# Nanobody variants against a SnoaL-like domain-containing protein

The target is a SnoaL-like domain-containing protein: MTELRKTVEEFWAAAEARDWEAFAGTLAEDVAYEAPLSRERVRGREAYVRFNREFPGDWHVRVERIVAEDGQAVSWIRFTLGDEVNVGISFFTGDGSGRITAVTDFWPDPYEPPANRAHLTERF

The starting binder is a nanobody, numbered sequentially rather than by an antibody scheme: EVQLVESGGGLVQPGRSLTLSCAASGFPVSKHLMGWYRQAPGKQRELVAAIGSKSTFYADSVKGRFTISRDNAKNSIYLQMNSLRPEDTALYYCAAIRRHRPPDYWGQGTQVTVSS

The predicted pose of the binder on its target:
């Protein structure tokens, strides 16, 4: 298990538990968060913790998969809030201590498949 | 069929109060993070207040002046707006809030105009 994989596991577990001290402990002080699809950026550990802590509601996260290699990791998670269900794909960069220095975040919307290919697929 | 019907808007003088109502049908408000958004001319919609099962949220610009509430039996949410200011002038909408995507449904909204 790479050190960054363990850190990413702790990151998501802390978020689910609302343990913001443990969450902050997974982050470098100068961590950068970016969401390219919305063109949002958050700079610094304190701001990024606040960004997560201040979102309202009884949301939950569950890790489906983590792939990690040499200072890089990707997580696939399931997010829920009421009847909202989303897939989250997050890219992480770590430093030599195993703390997260960058998060690049993708939250694709579910959509109905085009009708013109329905004969080629099954729905799940 | 999902519907959201906002009401209670109007023209009021600064410092006065209004109560907005939102009646929902086609889904239970009790199972959602519900909120009030507003949109002033030429601006994007912004979240003003939200209410879930365990928490409430208020935008900084309305904290201490606005109160959101929910009546599950009437499947409705409300926004009590006190100490209204001209900058509160906007079209107000209710919705079920999503964290990672826009709300699926919007009503027509209810206009609040604060003017001397």
């Amino acid at each position: 298990m790479t050190e960054l994989r363990k850190t990413v596991e702790e990151f998501w577990a802390a978020a689910e538990a609302r343990d913001w001290e443990a969450f902050a402990g997974t982050l470098a002080e100068d961590v950068a968060y970016e969401a390219p699809l919305s063109r949002e950026r958050v700079r610094g550990r304190e701001a990024y913790v606040r960004f997560n802590r201040e979102f309202p509601g009884d949301w939950h996260v569950r890790v489906e998969r983590i792939v990690a290699e040499d200072g890089q990791a990707v997580s696939w998670i399931r997010f829920t809030l009421g009847d909202e269900v989303n897939v989250g794909i997050s890219f992480f960069t770590g430093d030599g201590s195993g703390r997260i220095t960058a998060v690049t975040d993708f939250w694709p919307d579910p959509y109905e498949p085009p009708a013109n290919r329905a004969h080629l697929t099954e729905r799940f | 069929e999902v519907q959201l019907v906002e009401s209670g808007g109007g023209l009021v003088q600064p410092g006065r109060s209004l109560t907005l109502s939102c009646a929902a049908s086609g889904f239970p408000v009790s199972k959602h993070l519900m909120g009030w958004y507003r949109q002033a001319p030429g601006k994007q919609r912004e979240l003003v207040a939200a209410i879930g099962s365990k928490s409430t949220f208020y935008a900084d610009s309305v904290k201490g002046r606005f109160t959101i509430s929910r009546d599950n039996a009437k499947n409705s949410i409300y926004l009590q707006m006190n100490s209204l200011r001209p900058e509160d002038t906007a079209l107000y909408y209710c919705a079920a809030i999503r964290r990672h995507r826009p709300p699926d449904y919007w009503g027509q909204g209810t206009q609040v105009t604060v003017s001397s």

All structures and effects on binding described here are computed rather than measured, and may be mistaken.

## CDR1 and the adjoining CDR3 residues

The double mutant K31S/I97T underperforms the starting design by a wide margin in silico. Originally, K31 in CDR1 only grazes target G82 and D83, and I97 in CDR3 makes similarly light contact with target L81 and E84. The mutant cannot be placed reliably on the target. Such faint contacts do not explain so large a loss, and neither mutation can be singled out. The starting design remains the reference, the best design so far, on which each new mutant is built and judged.

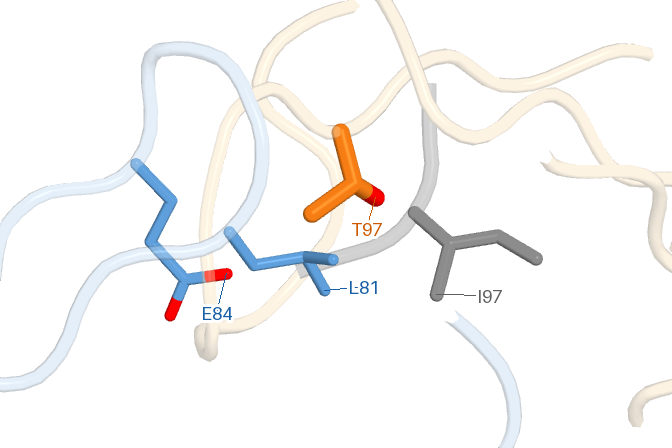
I97T is overlaid on the earlier pose near target L81 and E84, with the old side chain gray, the new one orange and target residues blue. Throughout, dashed lines are the polar contacts of just the one model drawn; a bond that most other predictions lack is treated as absent in the text.

L33H, in CDR1, is predicted to impair binding. The leucine rests against target F55, P56, G57 and L81, a largely nonpolar patch, whereas the histidine mutant has no dependable binding position. A polar ring is probably a poor substitute for a hydrocarbon side chain here, and leucine stays.

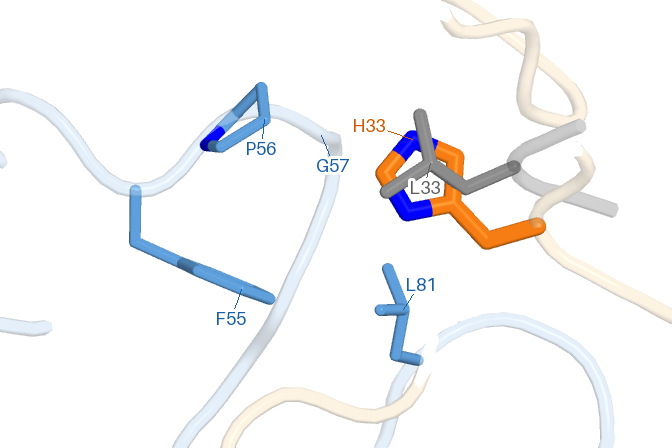
L33H is shown with target F55, P56, G57 and L81.

Combining H32F in CDR1 with R98W in CDR3 makes the nanobody far less likely to bind, by the model. In the reference, H32 hydrogen-bonds to target D83 and R98 lies against target E84; the mutant's placement is uncertain. Bulky, mostly nonpolar rings plausibly suit this acidic stretch poorly, although their separate effects are unknown. Both are dropped.

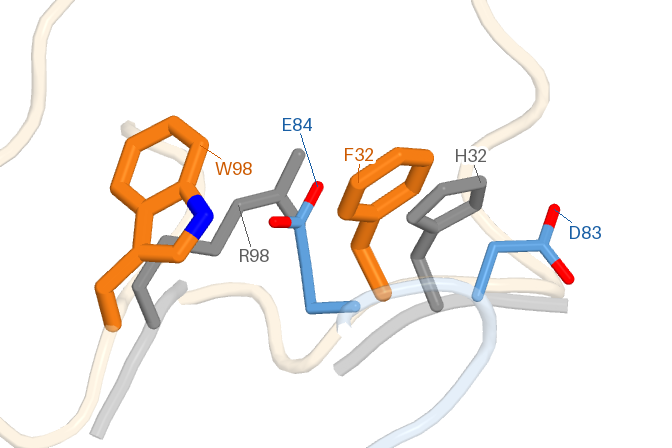
H32F and R98W are shown beside target D83 and E84.

The CDR3 pair R98K/H100R underperforms in silico and is set aside. Before mutation, R98 contacts target E84, and H100 sits against the aromatic target residues F79 and W107. No trustworthy complex emerges afterwards. Exchanging a compact ring for a long, charged arginine may disturb that aromatic contact, but this mutant does not isolate the effect.

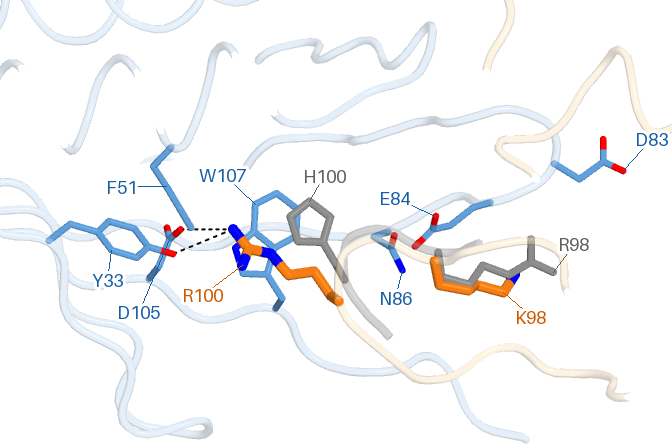
R98K and H100R appear amid target residues including F51, D83, E84 and W107.

## CDR2, CDR3 and the surface around target F55

G52Q together with R98K is predicted to improve binding. G52 in CDR2 has no persistent target contact, but glutamine reaches target G57 and D58 and hydrogen-bonds to the D58 backbone. K98 lies against target E84 as arginine did, and binder R101 gains a hydrogen bond to the backbone of target P108. The glutamine's reach is a plausible explanation, though the gain belongs to the pair. Both mutations enter the reference.

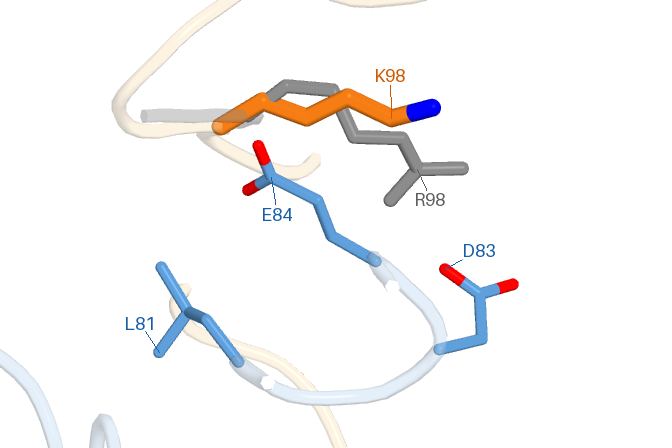
R98K is shown with target L81, D83 and E84.

I97V outperforms this new reference in silico and is carried forward. Isoleucine only brushes target F55 and L81, while the smaller valine settles against F55. Elsewhere, binder S55 gains a hydrogen bond to the backbone of target G57, and binder D60 a salt bridge to target R50, while R101 loses its bond to target P108. Trimming the side chain may let the surrounding loops seat more comfortably.

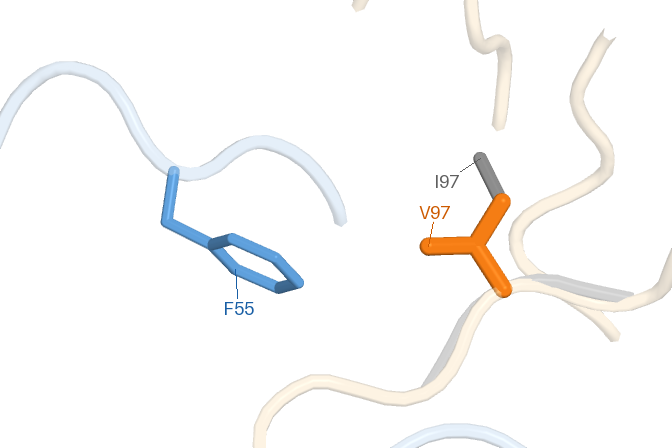
I97V is shown next to target F55.

With H100V, the model finds binding less likely. Histidine contacts target F79 and W107 and forms a hydrogen bond to target E84 through its backbone; valine retains only W107. Binder L33 also parts from target F55, Q52 from target G57, and K98 from its salt bridge with target D83. A short, branched side chain seems unable to span the aromatic pair as a ring does, so H100 is kept.

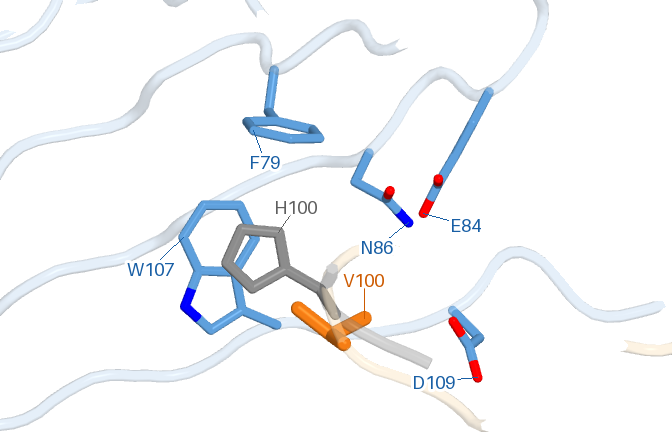
H100V appears with target F79, E84, N86, W107 and D109.

L33H, now made in the updated reference, is predicted to impair binding severely. Leucine touches target F55, P56 and L81, while histidine touches P56, G57 and L81. Binder K31 gains contact with target D83, including a hydrogen bond between backbones, but the binder loses its S55 hydrogen bond and the salt bridges from D60 and K98. Histidine thus fares poorly in both backgrounds, suggesting that this patch prefers an aliphatic partner. Leucine is retained.

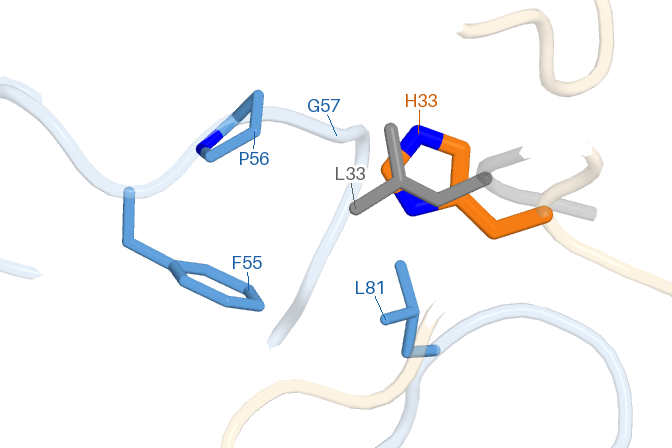
L33H is drawn among target F55, P56, G57 and L81.

R99F, in CDR3, underperforms in silico. Arginine lies along target F55 and F79, hydrogen-bonds to target N52, and uses its backbone to bond to target E84. Phenylalanine preserves the aromatic and backbone contacts and adds target W107, but cannot bond to N52. Binder K31 gains target D83, while L33 loses target F55, and Q52 and S55 lose target G57. Additional aromatic contact apparently does not replace arginine's polar tip, and the reference stands.

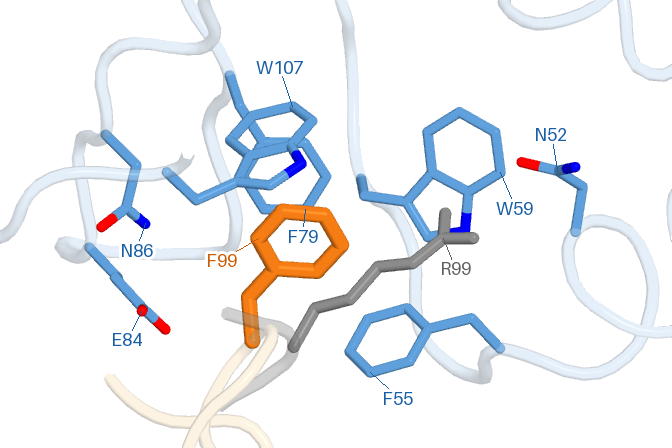
R99F is shown with target residues including N52, F55, F79 and W107.

Pairing F57M in CDR2 with R99S also lowers the modelled likelihood of binding. Methionine meets target P56, as phenylalanine did. Serine keeps the contacts with target F55, F79 and E84 and adds hydrogen bonds to E84 and N86, but loses N52. The nanobody shifts on the target, with the same changes at binder K31, L33, Q52 and S55 as in R99F, and H100 now meets target F55. The cost cannot be divided between the mutations, and neither is kept.

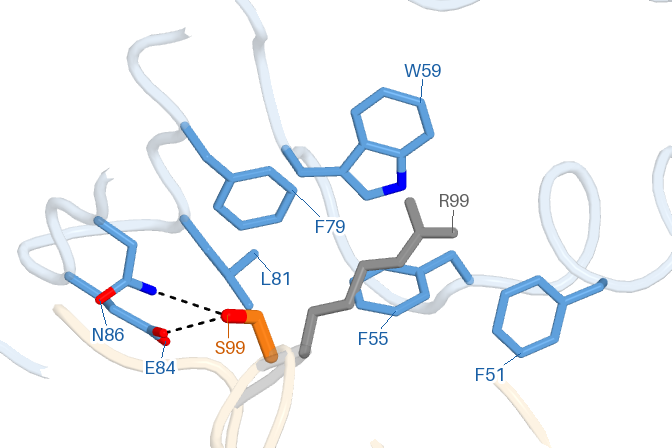
R99S is shown with target residues including F55, F79, E84 and N86.

## The acidic and aromatic contacts of CDR1 and CDR3

H32K is predicted to improve binding and joins the reference. Histidine at this stage simply rests against target D83; lysine keeps that contact and adds a salt bridge. Its dependable positive charge probably complements the aspartate better than a mostly neutral histidine does. Binder K31 also engages D83, backbone to backbone, and R101 bonds to the backbone of target W107. The gain comes despite losing L33's contact with target F55, the S55 hydrogen bond and the D60 salt bridge, so these appear dispensable.

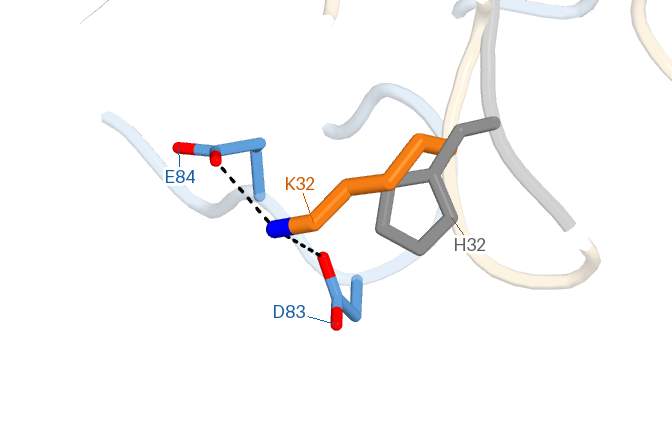
H32K is shown beside target D83 and E84.

The R99I mutant is less likely to bind, by the model, and is discarded. Isoleucine keeps target F55 and F79 and extends to P56, W59 and L81, but the hydrogen bond to target N52 disappears and binder V97 loses target F55. As with phenylalanine, broader nonpolar contact seems not to compensate for the missing polar interaction.

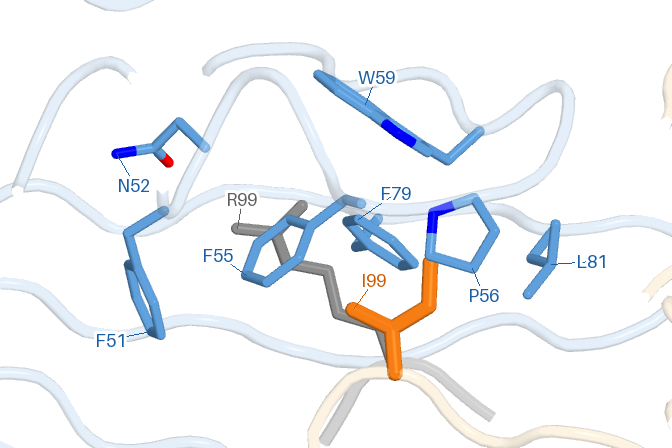
R99I appears among target residues including N52, F55, W59 and F79.

H100F with R101H performs about as well as the reference in silico. F100 contacts target F79 and W107 just as histidine did, consistent with a preference for a flat ring. H101 preserves the bond to the backbone of target W107 and stays against target D109, with a hydrogen bond replacing arginine's salt bridge. Binder K98 now forms a salt bridge to D109, which may compensate, and L33 regains target F55. With no clear advantage, the pair is not adopted.

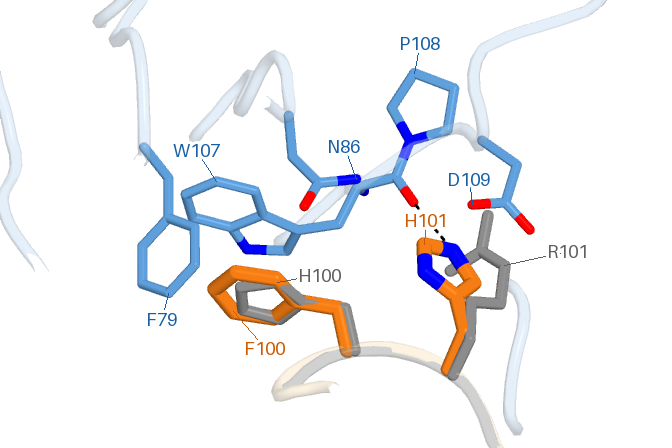
H100F and R101H are shown with target F79, N86, W107, P108 and D109.

The conservative pair V97I/R99K is predicted to impair binding. Both valine and isoleucine contact target F55. Lysine keeps target F55 and F79 but misses the hydrogen bond to N52, and binder H100 loses target F79. Positive charge alone may therefore be insufficient at position 99, although V97I reverses an earlier gain and could itself account for the decline. The reference is unchanged.

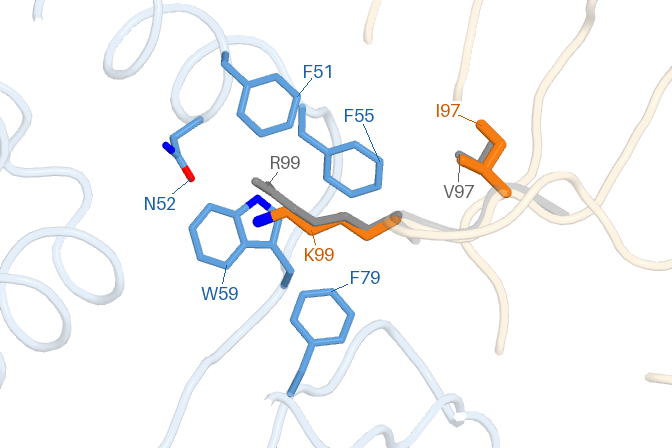
V97I and R99K appear with target F51, N52, F55, W59 and F79.

## The target loops at P56 and D109

L33P combined with R101G greatly underperforms in silico. In the reference, L33 covers target P56, G57 and L81, while R101 bonds to the backbone of target W107 and pairs with target D109. The model finds no convincing arrangement for the mutant. Proline restricts the backbone, and glycine loosens it while removing the side chain, so either could disrupt its loop. Neither is carried forward.

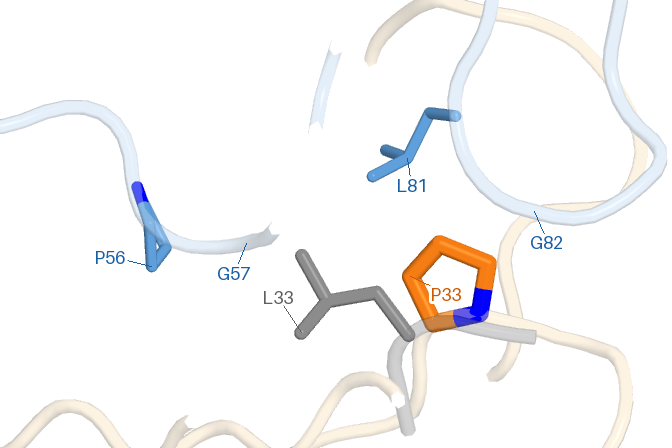
L33P is overlaid on the earlier pose near target P56, G57, L81 and G82.

F57L makes binding less likely in the model. Both side chains touch target P56, but in the mutant binder L33 trades target G57 for F55, and H100 loses target F79. Aromatic rings often stack well against proline, and leucine may support CDR2 less effectively. This inference also fits the earlier mutant containing F57M. Phenylalanine stays.

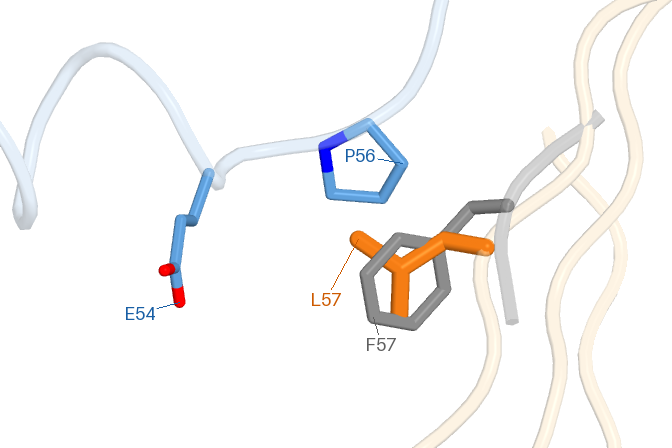
F57L is shown beside target E54 and P56.

R101Q leaves predicted binding essentially unchanged. Glutamine keeps the hydrogen bond to the backbone of target W107 and the contact with target D109, without the salt bridge. Binder K98 again pairs with D109, while binder D104 brings a like charge near it. Together with the mutant containing R101H, this suggests that position 101 can manage with a neutral hydrogen-bond donor. The reference keeps arginine.

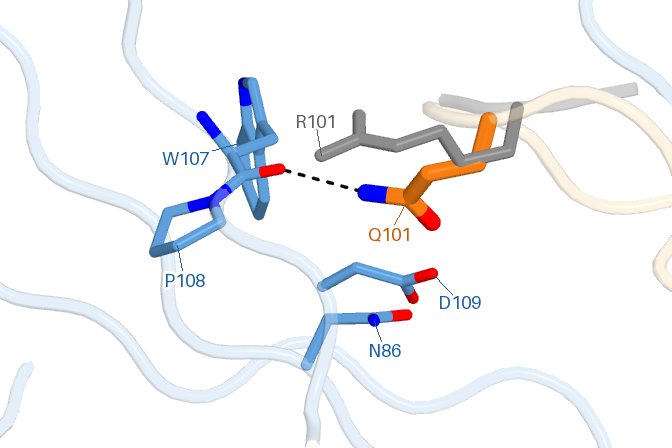
R101Q is shown with target N86, W107, P108 and D109.

## The interface as a whole

The best design overall carries H32K, G52Q, I97V and R98K. It far outperforms the starting design in silico, and its interface is modelled with confidence.

Its sequence is: EVQLVESGGGLVQPGRSLTLSCAASGFPVSKKLMGWYRQAPGKQRELVAAIQSKSTFYADSVKGRFTISRDNAKNSIYLQMNSLRPEDTALYYCAAVKRHRPPDYWGQGTQVTVSS

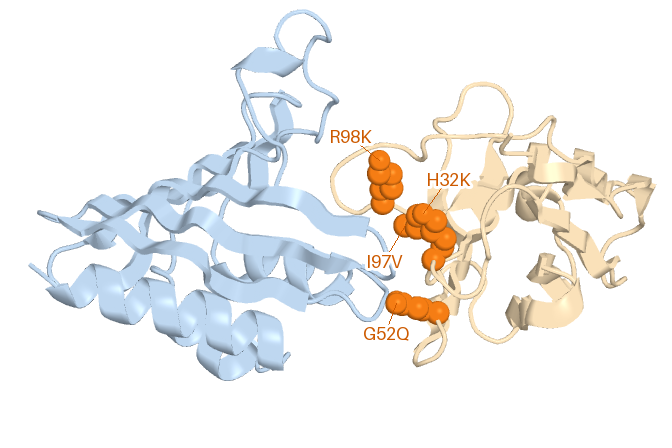
The final complex is shown with the target pale blue, the binder pale orange and side chains that differ from the start as orange spheres.

The predictions favor a binder that covers the target's exposed nonpolar residues with well-fitted side chains. This means leucine at binder position 33 against target P56, G57 and L81, phenylalanine at 57 against target P56, and a compact valine at 97 against target F55. Position 100 is best served by a ring spanning target F79 and W107, either histidine or, as tested alongside R101H, phenylalanine.

Around these contacts, the model favors specific polar partners. Lysine at binder position 32 pairs with target D83, supported by the backbone of K31. Arginine at 99 is the only residue tried there that both lies along target F55 and F79 and bonds to N52. Glutamine at 52, reaching the backbone of target D58, and lysine at 98, beside target E84, are favored as a pair. Position 101 appears more permissive, accepting different side chains that bond to the backbone of target W107.

The predictions argue against histidine at 33, aliphatic replacements for the rings at 57 and 100, and trading the polar tip of R99 for more hydrophobic contact. They also strongly disfavor K31S/I97T, H32F/R98W and L33P/R101G, although that evidence applies only to each pair as a whole.